# Side-chain changes in a minibinder against aminoglycoside 6-adenylyltransferase

The target was aminoglycoside 6-adenylyltransferase from Gracilibacillus. Its site combined a proline-rich, largely hydrophobic loop, neighboring strands, and helices bearing many acidic side chains.

Target sequence: MRTQKEMMQLILNFAEDDDRIRVVGMNGSRVNPQIIGDRFQDYDIVYLVTEMNSFIKNREWLDYFGERLIMQTPEDSELFPPSLGNWFSFLMQFTDGNRIDLMLVPIEELDQYMKNDSLTTILLDKDKRINNKPIPTEESHYLQIPTENQYLDACNEFWWVSTYVTKGLCRKEFLYAIDHIENVMQEEILRMMAWKVGCQYGFRVNLGKSYKFLEEYVSETEWKALQQMYNLSTYDDCWRVLFHMFAMYKELVVFVADSLQFQLPDYQHKVESYVRQLYDDGNRS

Starting binder, 65 residues: MLTREDRILARLLLRRIRKFDNRGAQQLIVNAAFELFRERGVEVDPSGSLDDQVYQIRRIVRRHE

Predicted structure:
Amino acid sequence: MRTQKEMMQLILNFAEDDDRIRVVGMNGSRVNPQIIGDRFQDYDIVYLVTEMNSFIKNREWLDYFGERLIMQTPEDSELFPPSLGNWFSFLMQFTDGNRIDLMLVPIEELDQYMKNDSLTTILLDKDKRINNKPIPTEESHYLQIPTENQYLDACNEFWWVSTYVTKGLCRKEFLYAIDHIENVMQEEILRMMAWKVGCQYGFRVNLGKSYKFLEEYVSETEWKALQQMYNLSTYDDCWRVLFHMFAMYKELVVFVADSLQFQLPDYQHKVESYVRQLYDDGNRS
Amino acid sequence: MLTREDRILARLLLRRIRKFDNRGAQQLIVNAAFELFRERGVEVDPSGSLDDQVYQIRRIVRRHE
Repeated sequence: MRTQKEMMQLILNFAEDDDRIRVVGMNGSRVNPQIIGDRFQDYDIVYLVTEMNSFIKNREWLDYFGERLIMQTPEDSELFPPSLGNWFSFLMQFTDGNRIDLMLVPIEELDQYMKNDSLTTILLDKDKRINNKPIPTEESHYLQIPTENQYLDACNEFWWVSTYVTKGLCRKEFLYAIDHIENVMQEEILRMMAWKVGCQYGFRVNLGKSYKFLEEYVSETEWKALQQMYNLSTYDDCWRVLFHMFAMYKELVVFVADSLQFQLPDYQHKVESYVRQLYDDGNRS
Repeated sequence: MLTREDRILARLLLRRIRKFDNRGAQQLIVNAAFELFRERGVEVDPSGSLDDQVYQIRRIVRRHE
């Protein structure tokens, strides 16, 4: 496995030797001093370039970085249409275990690149274009304190979609119910839990992509309760998890409401009673 | 307004946001979703944080379901 020093030398040497590359940036956990490094950290590298299409049309230059186990080029995808505007990425997993996520950015978009992500450092600037190099911070990754309307919207989404889950379970549409549990209700629990963490620790907290650091900020009891909502193997499991999520969500909502001086929604009990009644009706026969 | 295909595309864009840690890349994906919505005559508010904009996309898709 190539070392961090070897990988950084390889990334920087390629850029030094290619006149099309004018600026090299790095993002992600490797520029974050708050993160303890490990062997799974990716190299999130940005090349700001002048001849964008020349890199994309002939891709043999990618072989310089090593032997790939697998690569994804999101902007080539037919199933997942291009969505990165003028940016183009090469996500490369190497056979030695290293990973480079390489983004090509038109040099004309340098200011936008630096402005949009506070976890940015500049490793190379051939033209001295940058007067004030960014000092990487977690600021753009911090929790956002909600407005009361955002909080009420989150509450409404959770309880509204619970009626979709209930309908799916009553109709024996397992995948319909699972879709709404996993893609909506679980996300709203995580959102409210993140707001609770913000209330407890202050909102200058980075929970990471997909809440990967959340476990560090919640009690063992809360963590076990969160894990239980993923036990969705059967219809019976889904009903149990649905009611479990109602209990979790009400507690989270009370905490956030008390902390931020927000009003409690007045419909939670009514919706839970409605759902309970439909569950009980299905079990009478 | 939004067709079934438009809603599928918007959901794929929401999924694609998770592929990138870079906030600039995430913002570009959100912009693509907002452009789709504008083309369909759906009002979008590009103000606020990236997280506010992602939440808005999710709400728009749900409302047209």

Every structure and binding outcome described here was computed rather than measured. Throughout, changed residues belong to the binder, and their contact partners to the target.

## 1. Positions 16 and 21

This variant put tryptophan in place of Arg16 and leucine in place of Asp21. Arg16, in the first helix, had formed a salt bridge with Glu75 and hydrogen bonds to Ser83 and the backbone of Pro74 and Pro81. Asp21, in the following loop, had paired with Lys209 near the like-charged Asp44.

Relative to the start, predicted binding deteriorated sharply. No reliable complex emerged, perhaps because both salt bridges were forfeited.

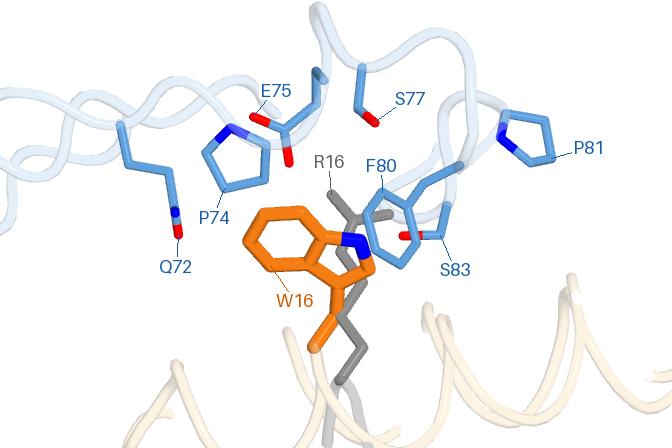
Tryptophan (orange) in place of binder Arg16 (gray), with target residues (blue) including Pro74, Glu75 and Ser83. Each close-up shows one of several predicted models, with close polar atoms joined by dashes; the text follows the consensus of the predictions, so the two can differ.

## 2. Positions 16 and 29

Glutamine went in place of Arg16, Glu75's partner, and lysine in place of Ile29, which had rested against Ser83 and Leu84 from the second helix.

Much weaker binding was predicted. The binder's placement was uncertain, but a charge beside hydrophobic Leu84 may have been costly.

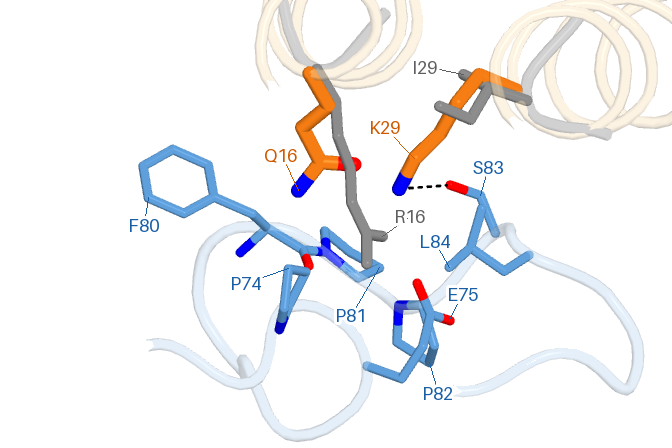
Glutamine replacing Arg16 and lysine replacing Ile29, with target Glu75, Ser83 and Leu84.

## 3. Positions 15, 51 and 59

Glycine went in place of Arg15, serine in place of Asp51 and isoleucine in place of Arg59. Arg15 had touched Phe80; in the third helix, Asp51 had grazed Gln144 and Arg59 had paired with Glu157.

Modelled affinity sank below the current lead's. No dependable structure resulted; helix destabilization by glycine and a lost charge pair were both plausible causes.

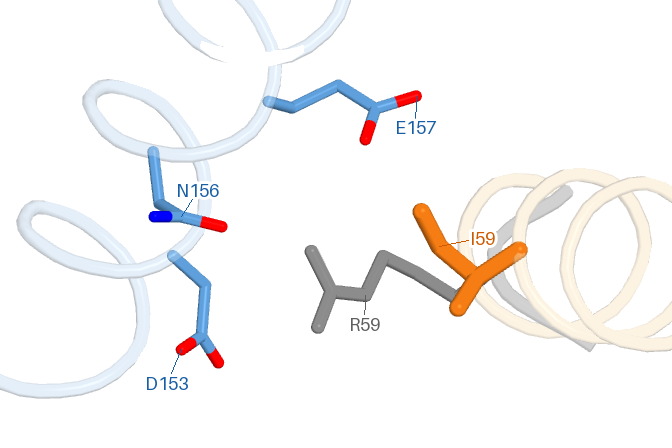
Isoleucine replacing Arg59, with target Asp153, Asn156 and Glu157.

## 4. Positions 9 and 62

The changes were glutamine in place of Leu9, which had contacted Pro81, and aspartate in place of Arg62, which had paired with Glu157 and touched Val161.

Computed affinity seemed about the same, so the start remained the current lead. Gln9 only brushed Pro81, and Asp62 faced the like-charged Glu157. A new hydrogen bond from binder Arg58 to the Asn183 backbone may have compensated.

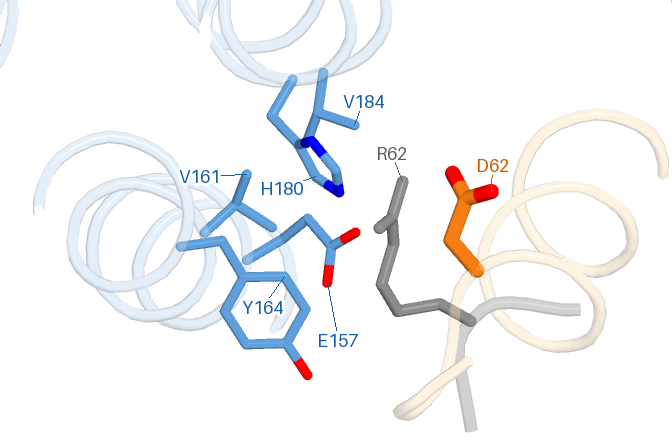
Aspartate replacing Arg62, with target Glu157 and Val161.

## 5. Positions 21, 29 and 52

This variant had glutamate in place of Asp21, methionine in place of Ile29 and tyrosine in place of Asp52. Asp21 had paired with Lys209, Ile29 had touched Ser83 and Leu84, and Asp52 had hydrogen-bonded to Gln150.

The binder was expected to bind less readily. Without a trustworthy complex, contacts could not explain why.

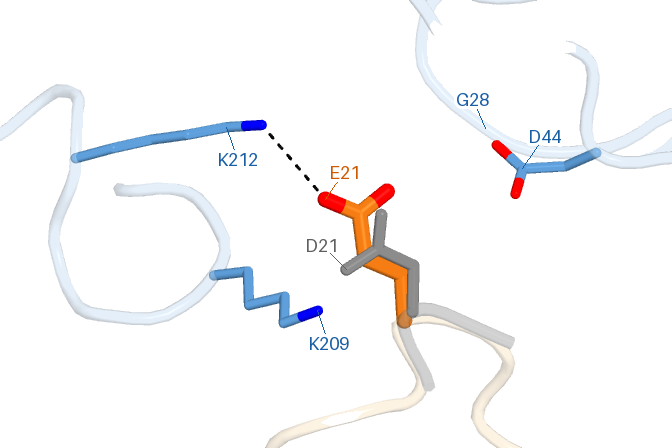
Glutamate replacing Asp21, with target Asp44 and Lys209.

## 6. Positions 16 and 18

Tryptophan went in place of Arg16, Glu75's partner, and tyrosine in place of Arg18, whose backbone had hydrogen-bonded to Lys209.

The variant was predicted to bind worse and could not be placed reliably. Both tryptophan variants had now fallen behind, suggesting that bulk suited position 16 poorly, although neither isolated that change.

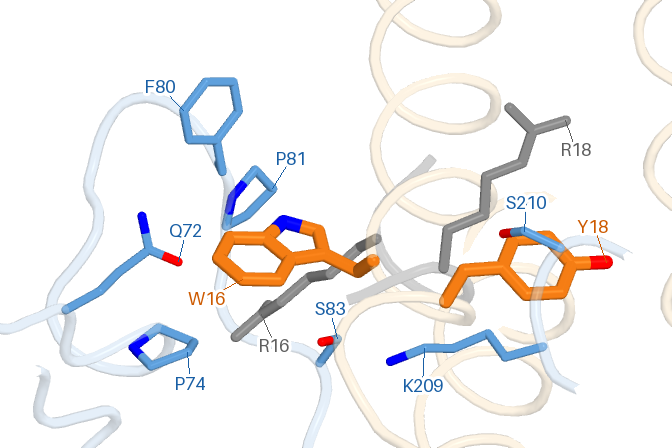
Tryptophan replacing Arg16 and tyrosine replacing Arg18, with target Pro74, Ser83 and Lys209.

## 7. Positions 9 and 23

The changes were lysine in place of Leu9, beside Pro81, and methionine in place of Arg23. From the second helix, Arg23 had lain against Asp117 and His141, hydrogen-bonding to the Ser140 backbone and, through its own backbone, to Asp117.

Predicted binding improved, and this variant became the current lead. Lys9 still touched Pro81. Met23 traded the Ser140 bond for packing and kept the other contacts, so an uncharged, flexible chain apparently sufficed. Elsewhere, binder Asn22 gained a hydrogen bond to Asn27, while binder Arg15 left Phe80. Neither change could be credited alone.

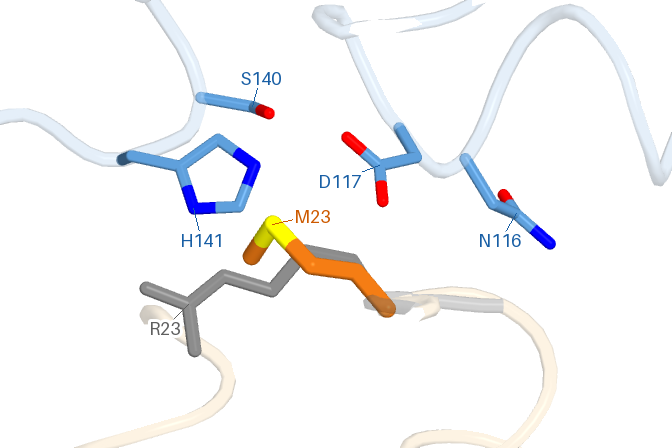
Methionine replacing Arg23, with target Asp117, Ser140 and His141.

## 8. Positions 9, 22 and 24

Arginine went in place of Lys9, isoleucine in place of Asn22 and tyrosine in place of Gly24. Lys9 had touched Pro81, Asn22 had hydrogen-bonded to Asn27, and Gly24 had skimmed Trp87 and Asn116.

Binding was expected to be weaker than the current lead's. Arg9 stayed against Pro81, Ile22 met Asn27 and Tyr113, and Tyr24 met Trp87, Gln112 and Asn116. The added packing perhaps failed to repay the lost hydrogen bond.

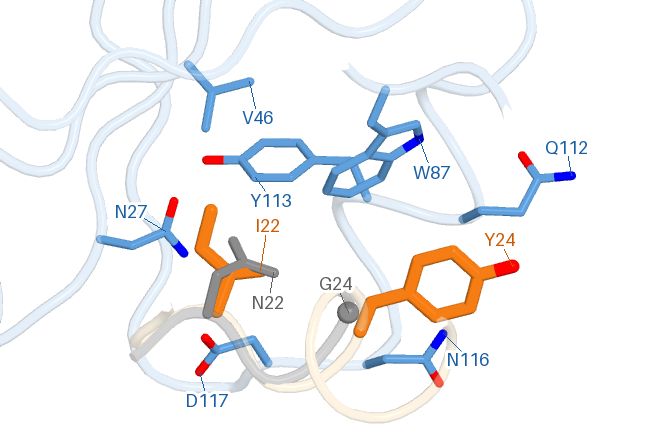
Isoleucine replacing Asn22 and tyrosine replacing Gly24, with target Asn27, Trp87 and Tyr113.

## 9. Positions 16 and 28

This variant put serine in place of Arg16, which had bonded to Glu75 and the proline-rich loop, and isoleucine in place of Leu28, which had contacted Leu84 and Trp87.

Modelled affinity stayed roughly level, and neither change was kept. Ile28 preserved both hydrophobic contacts, while Ser16 scarcely reached Phe80 and Ser83. Binder Arg15 regained Phe80, and binder Ala32 lost Ser83. Arginine's polar network therefore seemed dispensable in this setting.

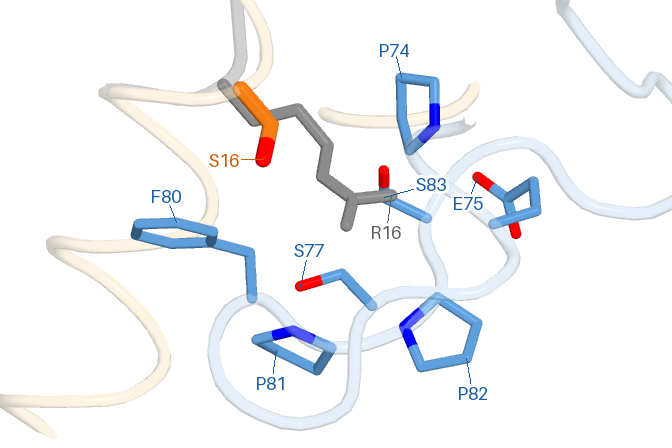
Serine replacing Arg16, with target Glu75, Phe80 and Ser83.

## 10. Positions 9 and 12

In the first helix, methionine went in place of Lys9, which had touched Pro81, and phenylalanine in place of Leu12, which had touched Phe80 and Pro81.

Computed affinity appeared essentially unchanged, and the current lead stood. Met9 met Pro81, Phe12 met only Phe80, and binder Arg16 lost a contact with Pro82. Extra hydrophobic surface seemingly offered little here.

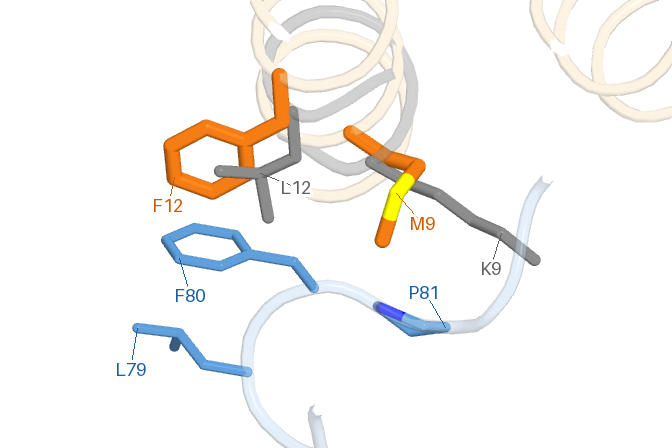
Phenylalanine replacing Leu12 and methionine replacing Lys9, with target Leu79, Phe80 and Pro81.

## 11. Positions 16, 18 and 32

The changes were lysine in place of Arg16, glutamine in place of Arg18 and valine in place of Ala32. Arg16 had engaged Glu75 and the proline-rich loop, Arg18's backbone had bonded to Lys209, and Ala32 had touched Ser83.

The binder was predicted to bind far more readily and became the current lead. Lys16 kept the salt bridge and the hydrogen bonds to Pro81 and Ser83, and added packing against Phe80. Gln18 and Val32 retained their predecessors' contacts. Binder Leu12 reached Leu79, binder Phe20 reached Ser89, and binder Tyr55 hydrogen-bonded to Glu188. Together, the changes may have seated the whole binder better.

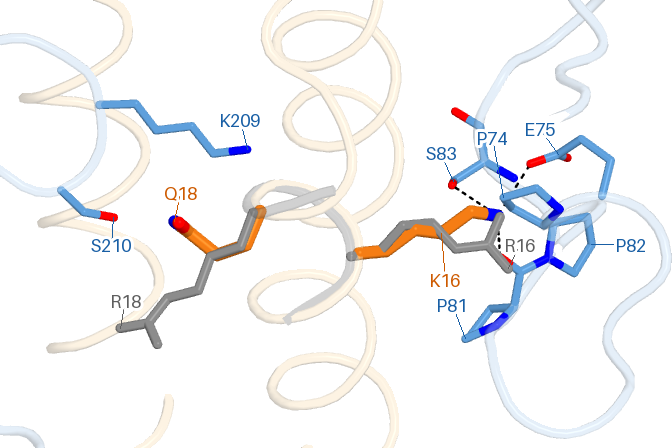
Lysine replacing Arg16 and glutamine replacing Arg18, with target Glu75, Ser83 and Lys209.

## 12. Positions 16, 21 and 23

Tyrosine went in place of Lys16, glutamate in place of Asp21 and serine in place of Met23. Lys16 had paired with Glu75 and Asp21 with Lys209, while Met23 had covered Asp117, Ser140 and His141.

Predicted binding deteriorated greatly, and no credible complex emerged. A ring at position 16 and reduced packing at 23 could both have contributed.

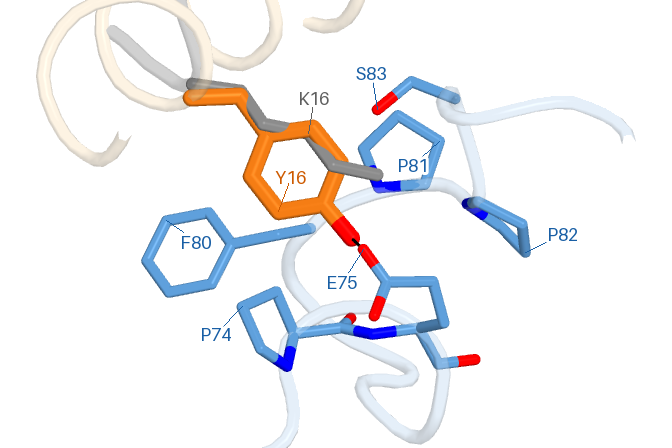
Tyrosine replacing Lys16, with target Pro74, Glu75 and Phe80.

## 13. Positions 16 and 59

This variant had tyrosine in place of Lys16, Glu75's partner, and histidine in place of Arg59, which had formed salt bridges with Asp153 and Glu157.

Far weaker binding than the current lead's was expected. Tyr16 lay against Pro74, Phe80, Ser83 and Leu84 and hydrogen-bonded to Glu75, while His59 merely touched Glu157. Losing salt bridges at two acidic patches probably outweighed that packing.

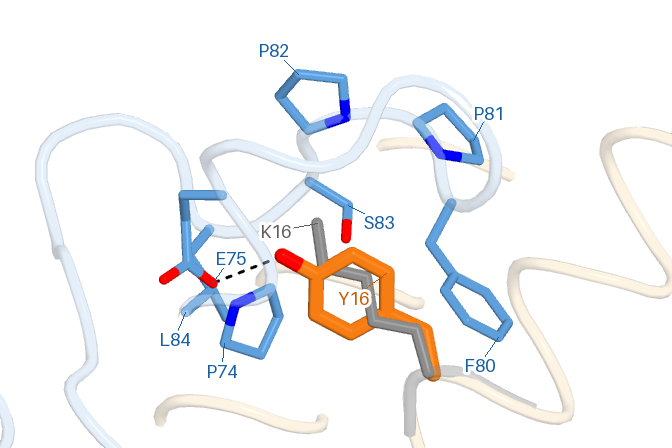
Tyrosine replacing Lys16, with target Glu75, Phe80 and Leu84.

## 14. Positions 16 and 20

Asparagine went in place of Lys16, which had paired with Glu75, and methionine in place of Phe20, a loop residue nestled among Pro74, Leu84, Ser89 and Met103.

Modelled affinity fell below the current lead's. Asn16 kept the Pro81 and Ser83 hydrogen bonds but lost the salt bridge and packing. Met20 gained a backbone bond to Lys209 but lost Ser89 and Met103, and binder Asp21 neared the like-charged Asp101. Either change could have been responsible.

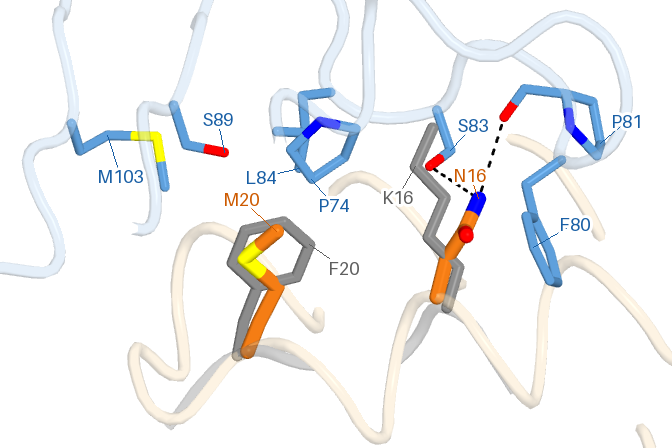
Methionine replacing Phe20 and asparagine replacing Lys16, with target Pro74, Ser83, Leu84 and Met103.

## 15. Positions 32 and 58

The changes were alanine in place of Val32, beside Ser83, and lysine in place of Arg58, which had paired with Glu187 near the positively charged Arg191.

Computed affinity was higher, and both changes were kept. Ala32 still touched Ser83, and Lys58 held Glu187 without approaching Arg191. Reduced repulsion was a plausible reason, although neither change was tested alone.

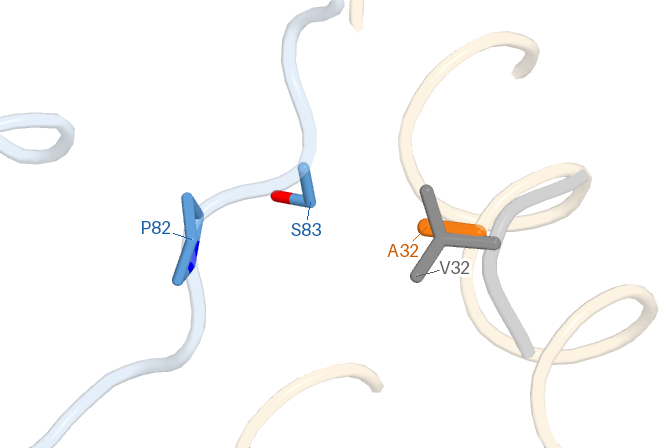
Alanine replacing Val32, with target Pro82 and Ser83.

## What the predictions favored

Variant 15 was the best overall, with far stronger predicted binding than the start. It differed by carrying Lys9, Lys16, Gln18, Met23 and Lys58.

Final sequence: MLTREDRIKARLLLRKIQKFDNMGAQQLIVNAAFELFRERGVEVDPSGSLDDQVYQIKRIVRRHE

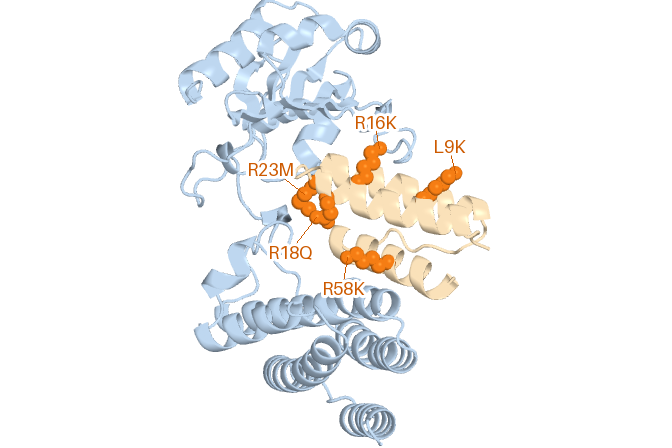
The final complex, with the target pale blue, the binder pale orange and side chains differing from the start as orange spheres.

The predictions favored hydrophobic binder residues along the target's proline-rich loop: Leu12 against Leu79 and Phe80, and Phe20, Leu28 and Ile29 around Leu84. Binder position 16 fared best with lysine, which combined packing, hydrogen bonds and a salt bridge to Glu75, although serine was tolerated in place of arginine. The favored binder also set Met23 against His141, Asp21 against Lys209, Asn22 against Asn27, Tyr55 against Glu188 and Lys58 against Glu187. Positions 9 and 62 appeared permissive.

The predictions disfavored variants with aromatic rings at binder position 16, lysine or methionine at 29, or replacements for Phe20, Asp21 or Arg59. Because every variant combined changes, these preferences remained inferences.